# Mutating a minibinder against an NlpC/P60 family protein

The binder covers a patch on an NlpC/P60 family protein from Bacillota, where short strands and loops meet a helical stretch rich in tryptophan and arginine. The surface mixes exposed hydrophobic side chains with polar groups that can form hydrogen bonds.

Target sequence, possibly one domain of the protein: MDPKIAEITRKYIGIPYRNAGRDLTGLDCLGLAYLFYQDFGIKIPDGDGREYSSKWVYEDPERYLRGIQKVGREVSFHEIQPLDFVYFRIGHYISHGGIMVDEHQFIHVLQNTRVHLTPMNWIWRRRLVGVRRFA

Starting minibinder, 83 residues: DVITDLIRSVYRRGAVSAADKRAFLRHWRRLRRLAAEGKPENIEEMVYSMSNMADIIAEAAAKLPPADGREAERIFRREMEKY

Structure prediction before any mutation:
């Protein structure tokens, strides 16, 4: 793992999930991505400015996809590299994402968890919808 | 059940620690409970538990003879595809 990526990763590990969380006391997947990329000087959208409930994916399923498609470019799955944003379909909806910290694992946070690293294993690969490169 | 038999088998062969066997079974219980509740919001936690179980099985498979490791992963994958 690149030393700067490792340093920034350590800053976020263990922060609890909070719906619409945007600081070091609590984050959701969008909040994590926004702050993580900001520490690398990469600006991504911080949502669309609307308040959202924990059921946001059922209210407007395409909201997540529209947000992430406004910047950067889509890259193929075999081109994944550190700092790429990986996003997933959970159940019926594209509703989750994380940031690659090396060639094998990503940092993310799920409801009722804390920010942590997860290998890109077959459980996640079968749910992988796309990869965004923002730099 | 098949998943419980699987983790016990790889444990008896020394391919997982007692701690990892306990963690695996904790996630298995959690996965079954969440699936039985049938709530759409449970799906993220179910994926989290399956991912942790998958990592434990992959580590166990790496410590087994290659054919046995592949078989352990095939059994696990088949059972998880129900979710």
């Amino acid at each position: 793992m690149d030393p700067k990526i490792a340093e920034i990763t350590r800053k976020y590990i263990g922060i609890p999930y909070r719906n619409a969380g945007r600081d070091l006391t609590g984050l959701d997947c969008l909040g994590l991505a926004y702050l993580f990329y900001q520490d690398f000087g990469i600006k991504i959208p911080d949502g669309d400015g609307r308040e959202y409930s924990s059921k946001w994916v059922y209210e407007d399923p395409e909201r997540y996809l529209r947000g992430i498609q406004k910047v950067g470019r889509e890259v193929s799955f075999h081109e994944i590299q550190p700092l790429d944003f990986v996003y997933f379909r959970i159940g019926h909806y594209i509703s989750h994402g994380g940031i690659m910290v090396d060639e094998h694992q990503f940092i993310h946070v799920l409801q009722n968890t804390r920010v942590h690293l997860t290998p890109m294993n077959w459980i996640w690969r079968r749910r992988l919808v796309g990869v965004r490169r923002f730099a | 059940d098949v998943i419980t038999d699987l983790i016990r088998s790889v444990y008896r062969r020394g391919a997982v620690s007692a701690a990892d066997k306990r963690a695996f079974l904790r996630h298995w219980r959690r996965l079954r409970r969440l699936a039985a509740e049938g709530k759409p919001e449970n799906i993220e936690e179910m994926v989290y538990s399956m991912s942790n179980m998958a990592d434990i099985i992959a580590e166990a498979a790496a410590k087994l003879p290659p054919a046995d490791g592949r078989e352990a992963e095939r059994i696990f994958r088949r059972e998880m595809e129900k979710y």

All structures and binding effects here are computed estimates, and none has been checked by experiment.

Helix 3 of the binder runs from the target's Y58 and the loop around Q111 across to I123 and W124, while helix 4 lies against the target's W122. Each round mutates the template, meaning the best design so far, and is compared with it. Mutations always refer to the binder.

## Round 1: A54R

A54R scores about level with the template. Binder A54, in helix 3, touches only target I123, whereas arginine also reaches N121 and W122. Elsewhere, binder E41 gains a backbone hydrogen bond to target Y58. The position evidently has room for a long side chain, but the added contact brings no predicted benefit, and alanine stays.

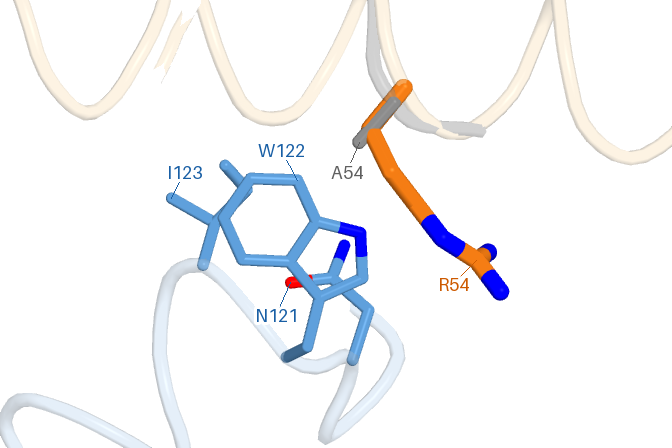
A54R beside target N121, W122 and I123, with the old side chain in gray, the new one in orange and target residues in blue. Dashes in these pictures mark polar contacts in a single prediction; only those that persist from model to model count as bonds in the text.

## Round 2: E44R+S51A

With E44R+S51A, predicted affinity falls sharply. Both positions lie in helix 3. Arginine at 44 keeps the contact with target L110 and adds I90, trading a hydrogen bond to the Q111 backbone for one to the S95 backbone. Alanine at 51 still rests against target I123 and W124, but without the serine hydroxyl it bonds only to N121, through its backbone. Binder A54 also loses I123. The missing hydroxyl and the charge reversal are both plausible causes, and neither mutation is kept.

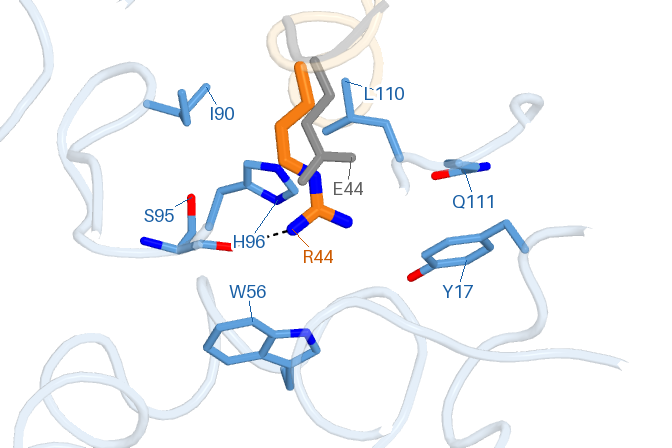
E44R, with target residues including I90, S95, L110 and Q111.

## Round 3: D55A+R77V

D55A+R77V is less likely to bind, by the model. Binder D55, in helix 3, lies against target P119 and hydrogen-bonds to N121, while alanine makes no stable contact. In helix 4, valine at 77 still meets target W122. Binder M50 and S51 both lose I123, and S51 loses its bond to N121. This suggests a loosening around N121, although the pair prevents blaming either mutation alone. The template is unchanged.

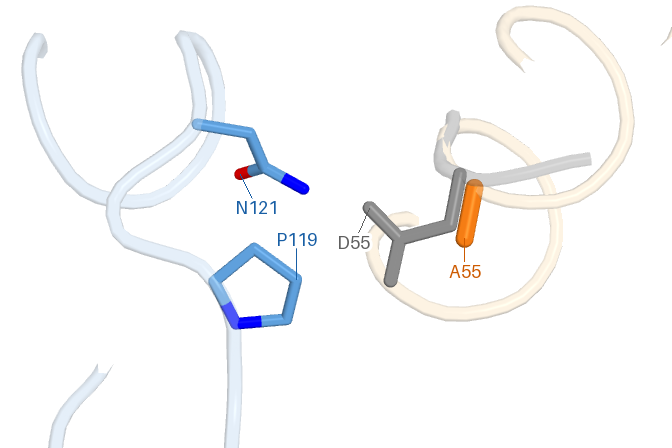
D55A near target P119 and N121.

## Round 4: V47A

V47A scores far below the template. Binder V47 sits midway along the contact face of helix 3, against target W124 and R127. With alanine, the model cannot place the binder reliably. Valine's branched side chain probably fills a space between the indole ring and the arginine that a lone methyl group leaves open. V47 stays.

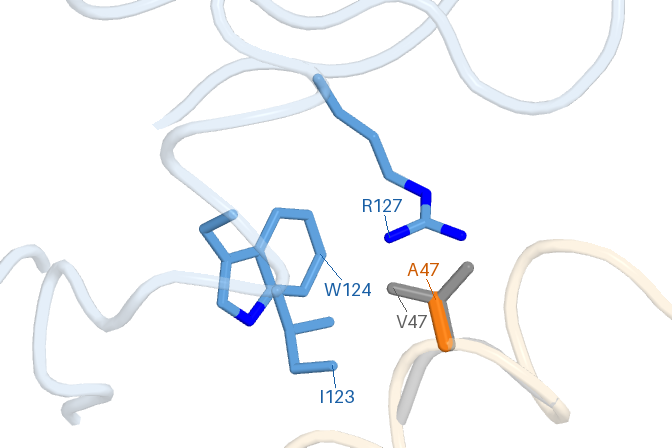
V47A laid onto the template's pose, with target I123, W124 and R127.

## Round 5: E45H+M80V

Predicted affinity is essentially unchanged by E45H+M80V. Histidine at 45, in helix 3, gives up glutamate's contact and hydrogen bond with target N112 and bonds to the Q111 backbone instead. Valine at 80, in helix 4, preserves methionine's contact with target W122. Binder E81 now touches W122 as well, and E41 gains a backbone bond to Y58. One polar contact seems to stand in for another, as does one nonpolar side chain. The pair is not adopted.

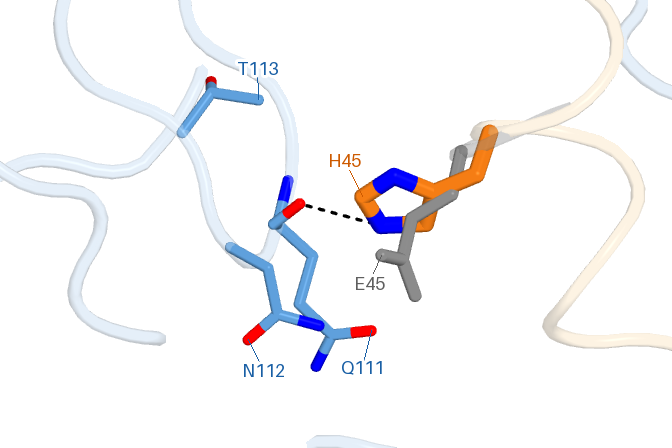
E45H beside target Q111, N112 and T113.

## Round 6: R77H

R77H makes the design much less likely to bind, by the model. Binder R77 lies against target W122, and with histidine the binding pose becomes uncertain. Arginine's flexible chain may settle along the indole more easily than a rigid, polar ring. Valine kept this contact in round 3, so the contact itself does not require a positive charge. The template keeps R77.

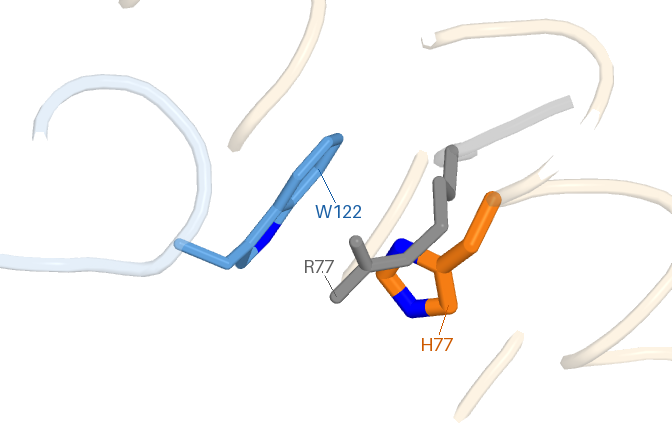
R77H next to target W122.

## Round 7: E41Q+V47N

E41Q+V47N brings a steep fall in predicted affinity. Binder E41, in helix 3, only grazes target Y58 and Q111, whereas V47 is seated against W124 and R127. The variant has no dependable pose from which to read new contacts. Asparagine is close to valine in size but polar, which makes it the likelier cause, though this round alone cannot show that. Both mutations are dropped.

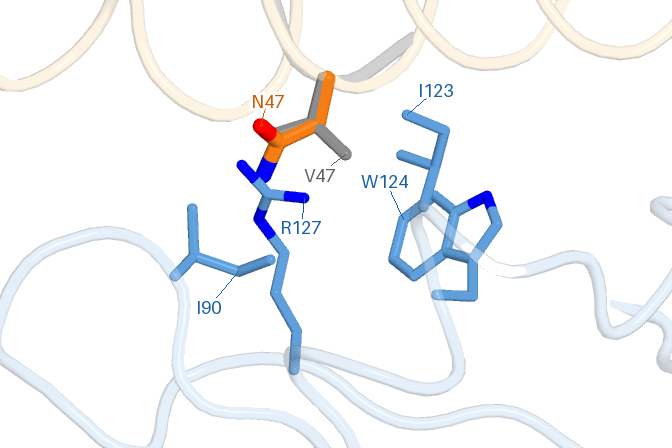
V47N superimposed on the template's pose, with target I90, I123, W124 and R127.

## Round 8: M50F+S51D

The M50F+S51D variant scores well below the template, by a wide margin. In the template, binder M50 leans on target I123, and S51 fits against I123 and W124 while hydrogen-bonding to N121 and W124. The model finds no convincing arrangement for the variant. A rigid phenyl ring could crowd I123, and aspartate could put a charge into a space suited to a small hydroxyl. Either might account for the result, and neither is carried forward.

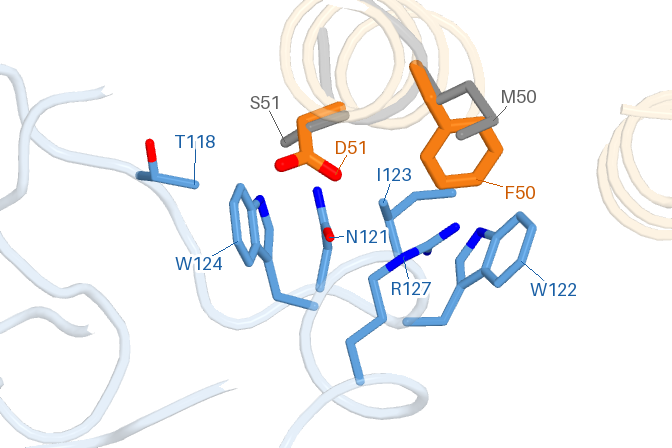
M50F+S51D laid onto the template's pose, with target residues including N121, I123 and W124.

## Round 9: M80K

Predicted affinity drops heavily with M80K. Methionine at 80 gives target W122 a nonpolar partner, and with lysine the complex is no longer predicted with confidence. Since valine was accommodated in round 5, hydrophobic character probably matters more here than length. Lysine would also bring a positive charge toward an arginine-rich stretch of the target. M80 remains.

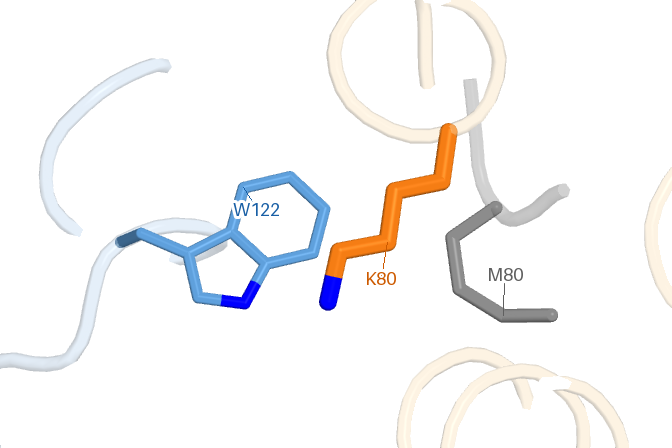
M80K next to target W122.

## Round 10: E41Q

On its own, E41Q is about as likely to bind as the template, by the model. Glutamine still brushes target Y58 and loses the faint contact with Q111. The charge at this peripheral position appears to matter little, which points to V47N as the main cause of the loss in round 7. The template retains E41.

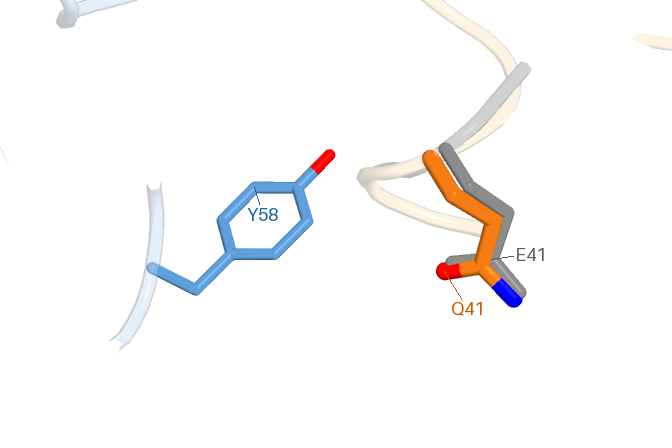
E41Q near target Y58.

## Round 11: E41R+Y48E

E41R+Y48E scores below the template. Arginine at 41 stays at the fringe, skimming target Y58 and Q111 as glutamate does. Binder Y48, in helix 3, spreads its ring over target L110, T113 and H116. Glutamate keeps L110 and H116 and adds a hydrogen bond to H116, but loses T113. That bond may be poor compensation for a broad aromatic surface, although E41R could also contribute. The pair is set aside.

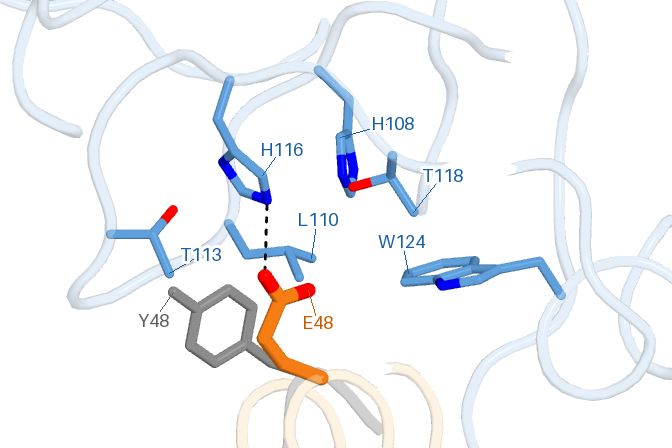
Y48E among target residues including L110, T113 and H116.

## Round 12: V47Q

With V47Q, the model rates binding as far less likely. Valine's contacts with target W124 and R127 give way to an unresolved pose. Glutamine is longer than asparagine but carries the same amide, and the extra reach does not help. Together with alanine, these results suggest that the site needs enough bulk and needs it to be nonpolar. V47 is retained.

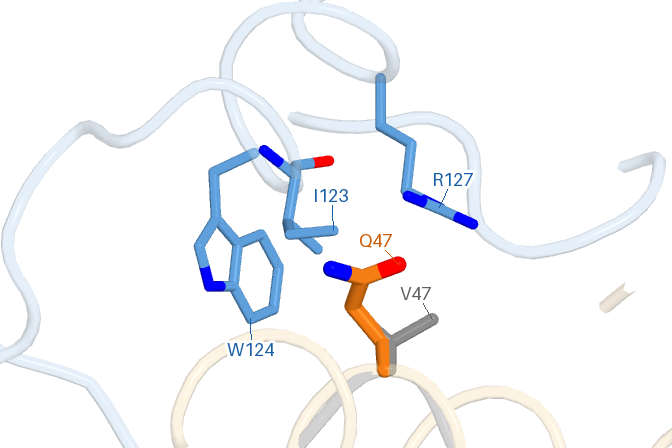
V47Q overlaid on the template's pose, with target I123, W124 and R127.

## Round 13: V47Y+E81K

For V47Y+E81K, predicted affinity falls a long way. The binder again cannot be positioned with any certainty. Tyrosine may be too large for valine's place against target W124 and R127. Binder E81, in helix 4, makes only glancing contact with target R126, and lysine there would set one positive charge near another. The two effects cannot be separated, and the template stands.

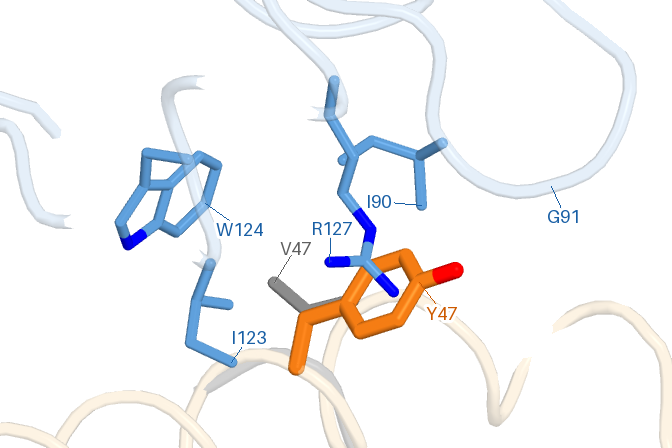
V47Y laid onto the template's pose, with target residues including I90, W124 and R127.

## Round 14: E81D

E81D scores above the template. Where glutamate only skims target R126, aspartate forms a salt bridge with it. The charge is the same, so the gain probably comes from geometry: the shorter, less flexible side chain seems to hold its carboxylate where the arginine can pair with it. The E81D design becomes the template.

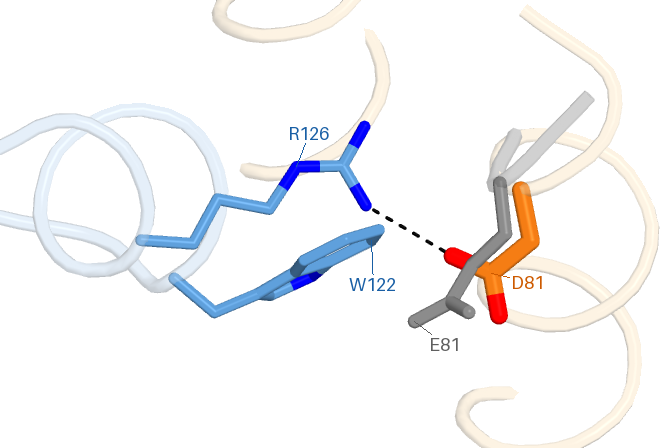
E81D beside target W122 and R126.

## Round 15: Y48K

Added to the new template, Y48K lowers predicted affinity drastically. Tyrosine covers target L110, T113 and H116, while the lysine variant yields no trustworthy pose. This single mutation shows that position 48 is sensitive. Both charged replacements lack the flat ring, which supports the inference that this patch prefers an aromatic surface. Y48 stays.

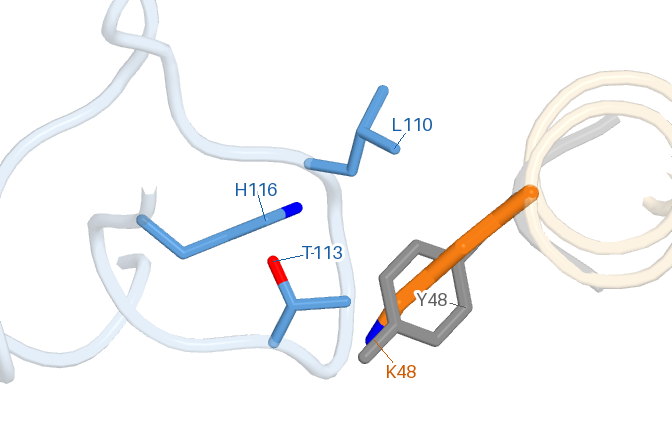
Y48K with target L110, T113 and H116.

## Round 16: D55E+F76E

D55E+F76E is far less likely to bind than the template, by the model. Binder D55 contacts target P119 and N121, and F76, in helix 4, rests against W122. The variant's placement is too uncertain to assign contacts. The longer glutamate at 55 may overshoot N121, while glutamate at 76 replaces the tryptophan's aromatic partner with a charge. Their shares of the loss are unknown, and both are discarded.

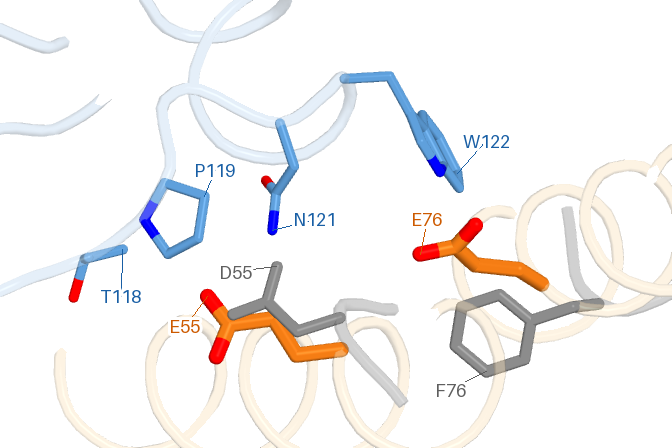
D55E+F76E near target T118, P119, N121 and W122.

## Round 17: I43L+D55N

Predicted affinity rises with I43L+D55N. Leucine at 43, in helix 3, has a lighter hold on target I90 and G91 than isoleucine, while binder E44 gains contact with I90. Asparagine at 55 preserves the contact with target P119 and the hydrogen bond to N121, so that bond needs no charge. A neutral amide may be easier to bury than a carboxylate, but the contacts do not clearly explain the gain, and neither mutation is tested alone. Both enter the template.

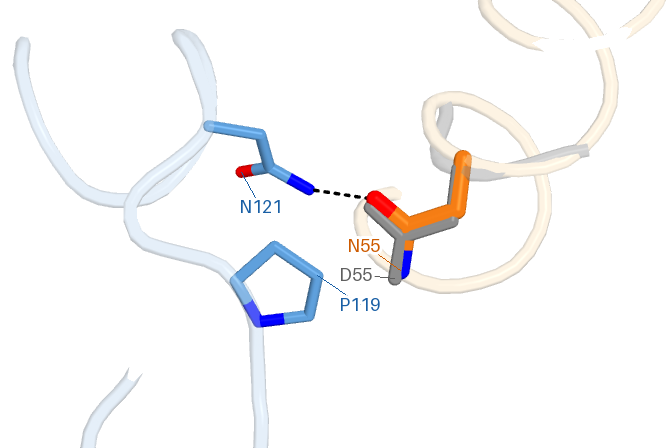
D55N beside target P119 and N121.

## What this target wants from a binder

The best design overall carries I43L+D55N+E81D. It scores far above the starting design, and its interface is predicted with confidence.

Final sequence: DVITDLIRSVYRRGAVSAADKRAFLRHWRRLRRLAAEGKPENLEEMVYSMSNMANIIAEAAAKLPPADGREAERIFRREMDKY

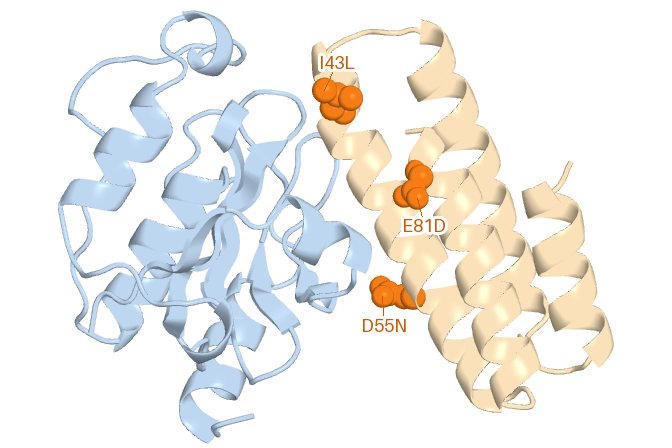
The whole final complex, with the target in pale blue, the binder in pale orange and the side chains that differ from the start as orange spheres.

Along binder helix 3, the predictions favor a compact, branched hydrophobic residue at 47 against target W124 and R127, and an aromatic ring at 48 over L110, T113 and H116. Every smaller, polar or bulkier replacement tried at 47 fares badly, as do both charged ones at 48. Beside the target's N121, the favored design has a small hydroxyl at 51, which also bonds to W124, and a short amide at 55, with M50 against I123. The evidence for these last positions comes only from paired mutations.

On helix 4, the predictions favor keeping F76, R77 and M80 around target W122, even though R77 lies near the like-charged R125 in the final model. Histidine at 77 and lysine at 80 are each worth avoiding, while valine at 80 appears acceptable. A short acidic side chain at 81, paired with target R126, is the one improvement traced to a single mutation.

Binder positions 41, 45 and 54 look more permissive, but the new contacts made there bring no predicted gain. Overall, the model favors preserving the close fit around the target's two tryptophans, W122 and W124, and making small adjustments of length and charge around it.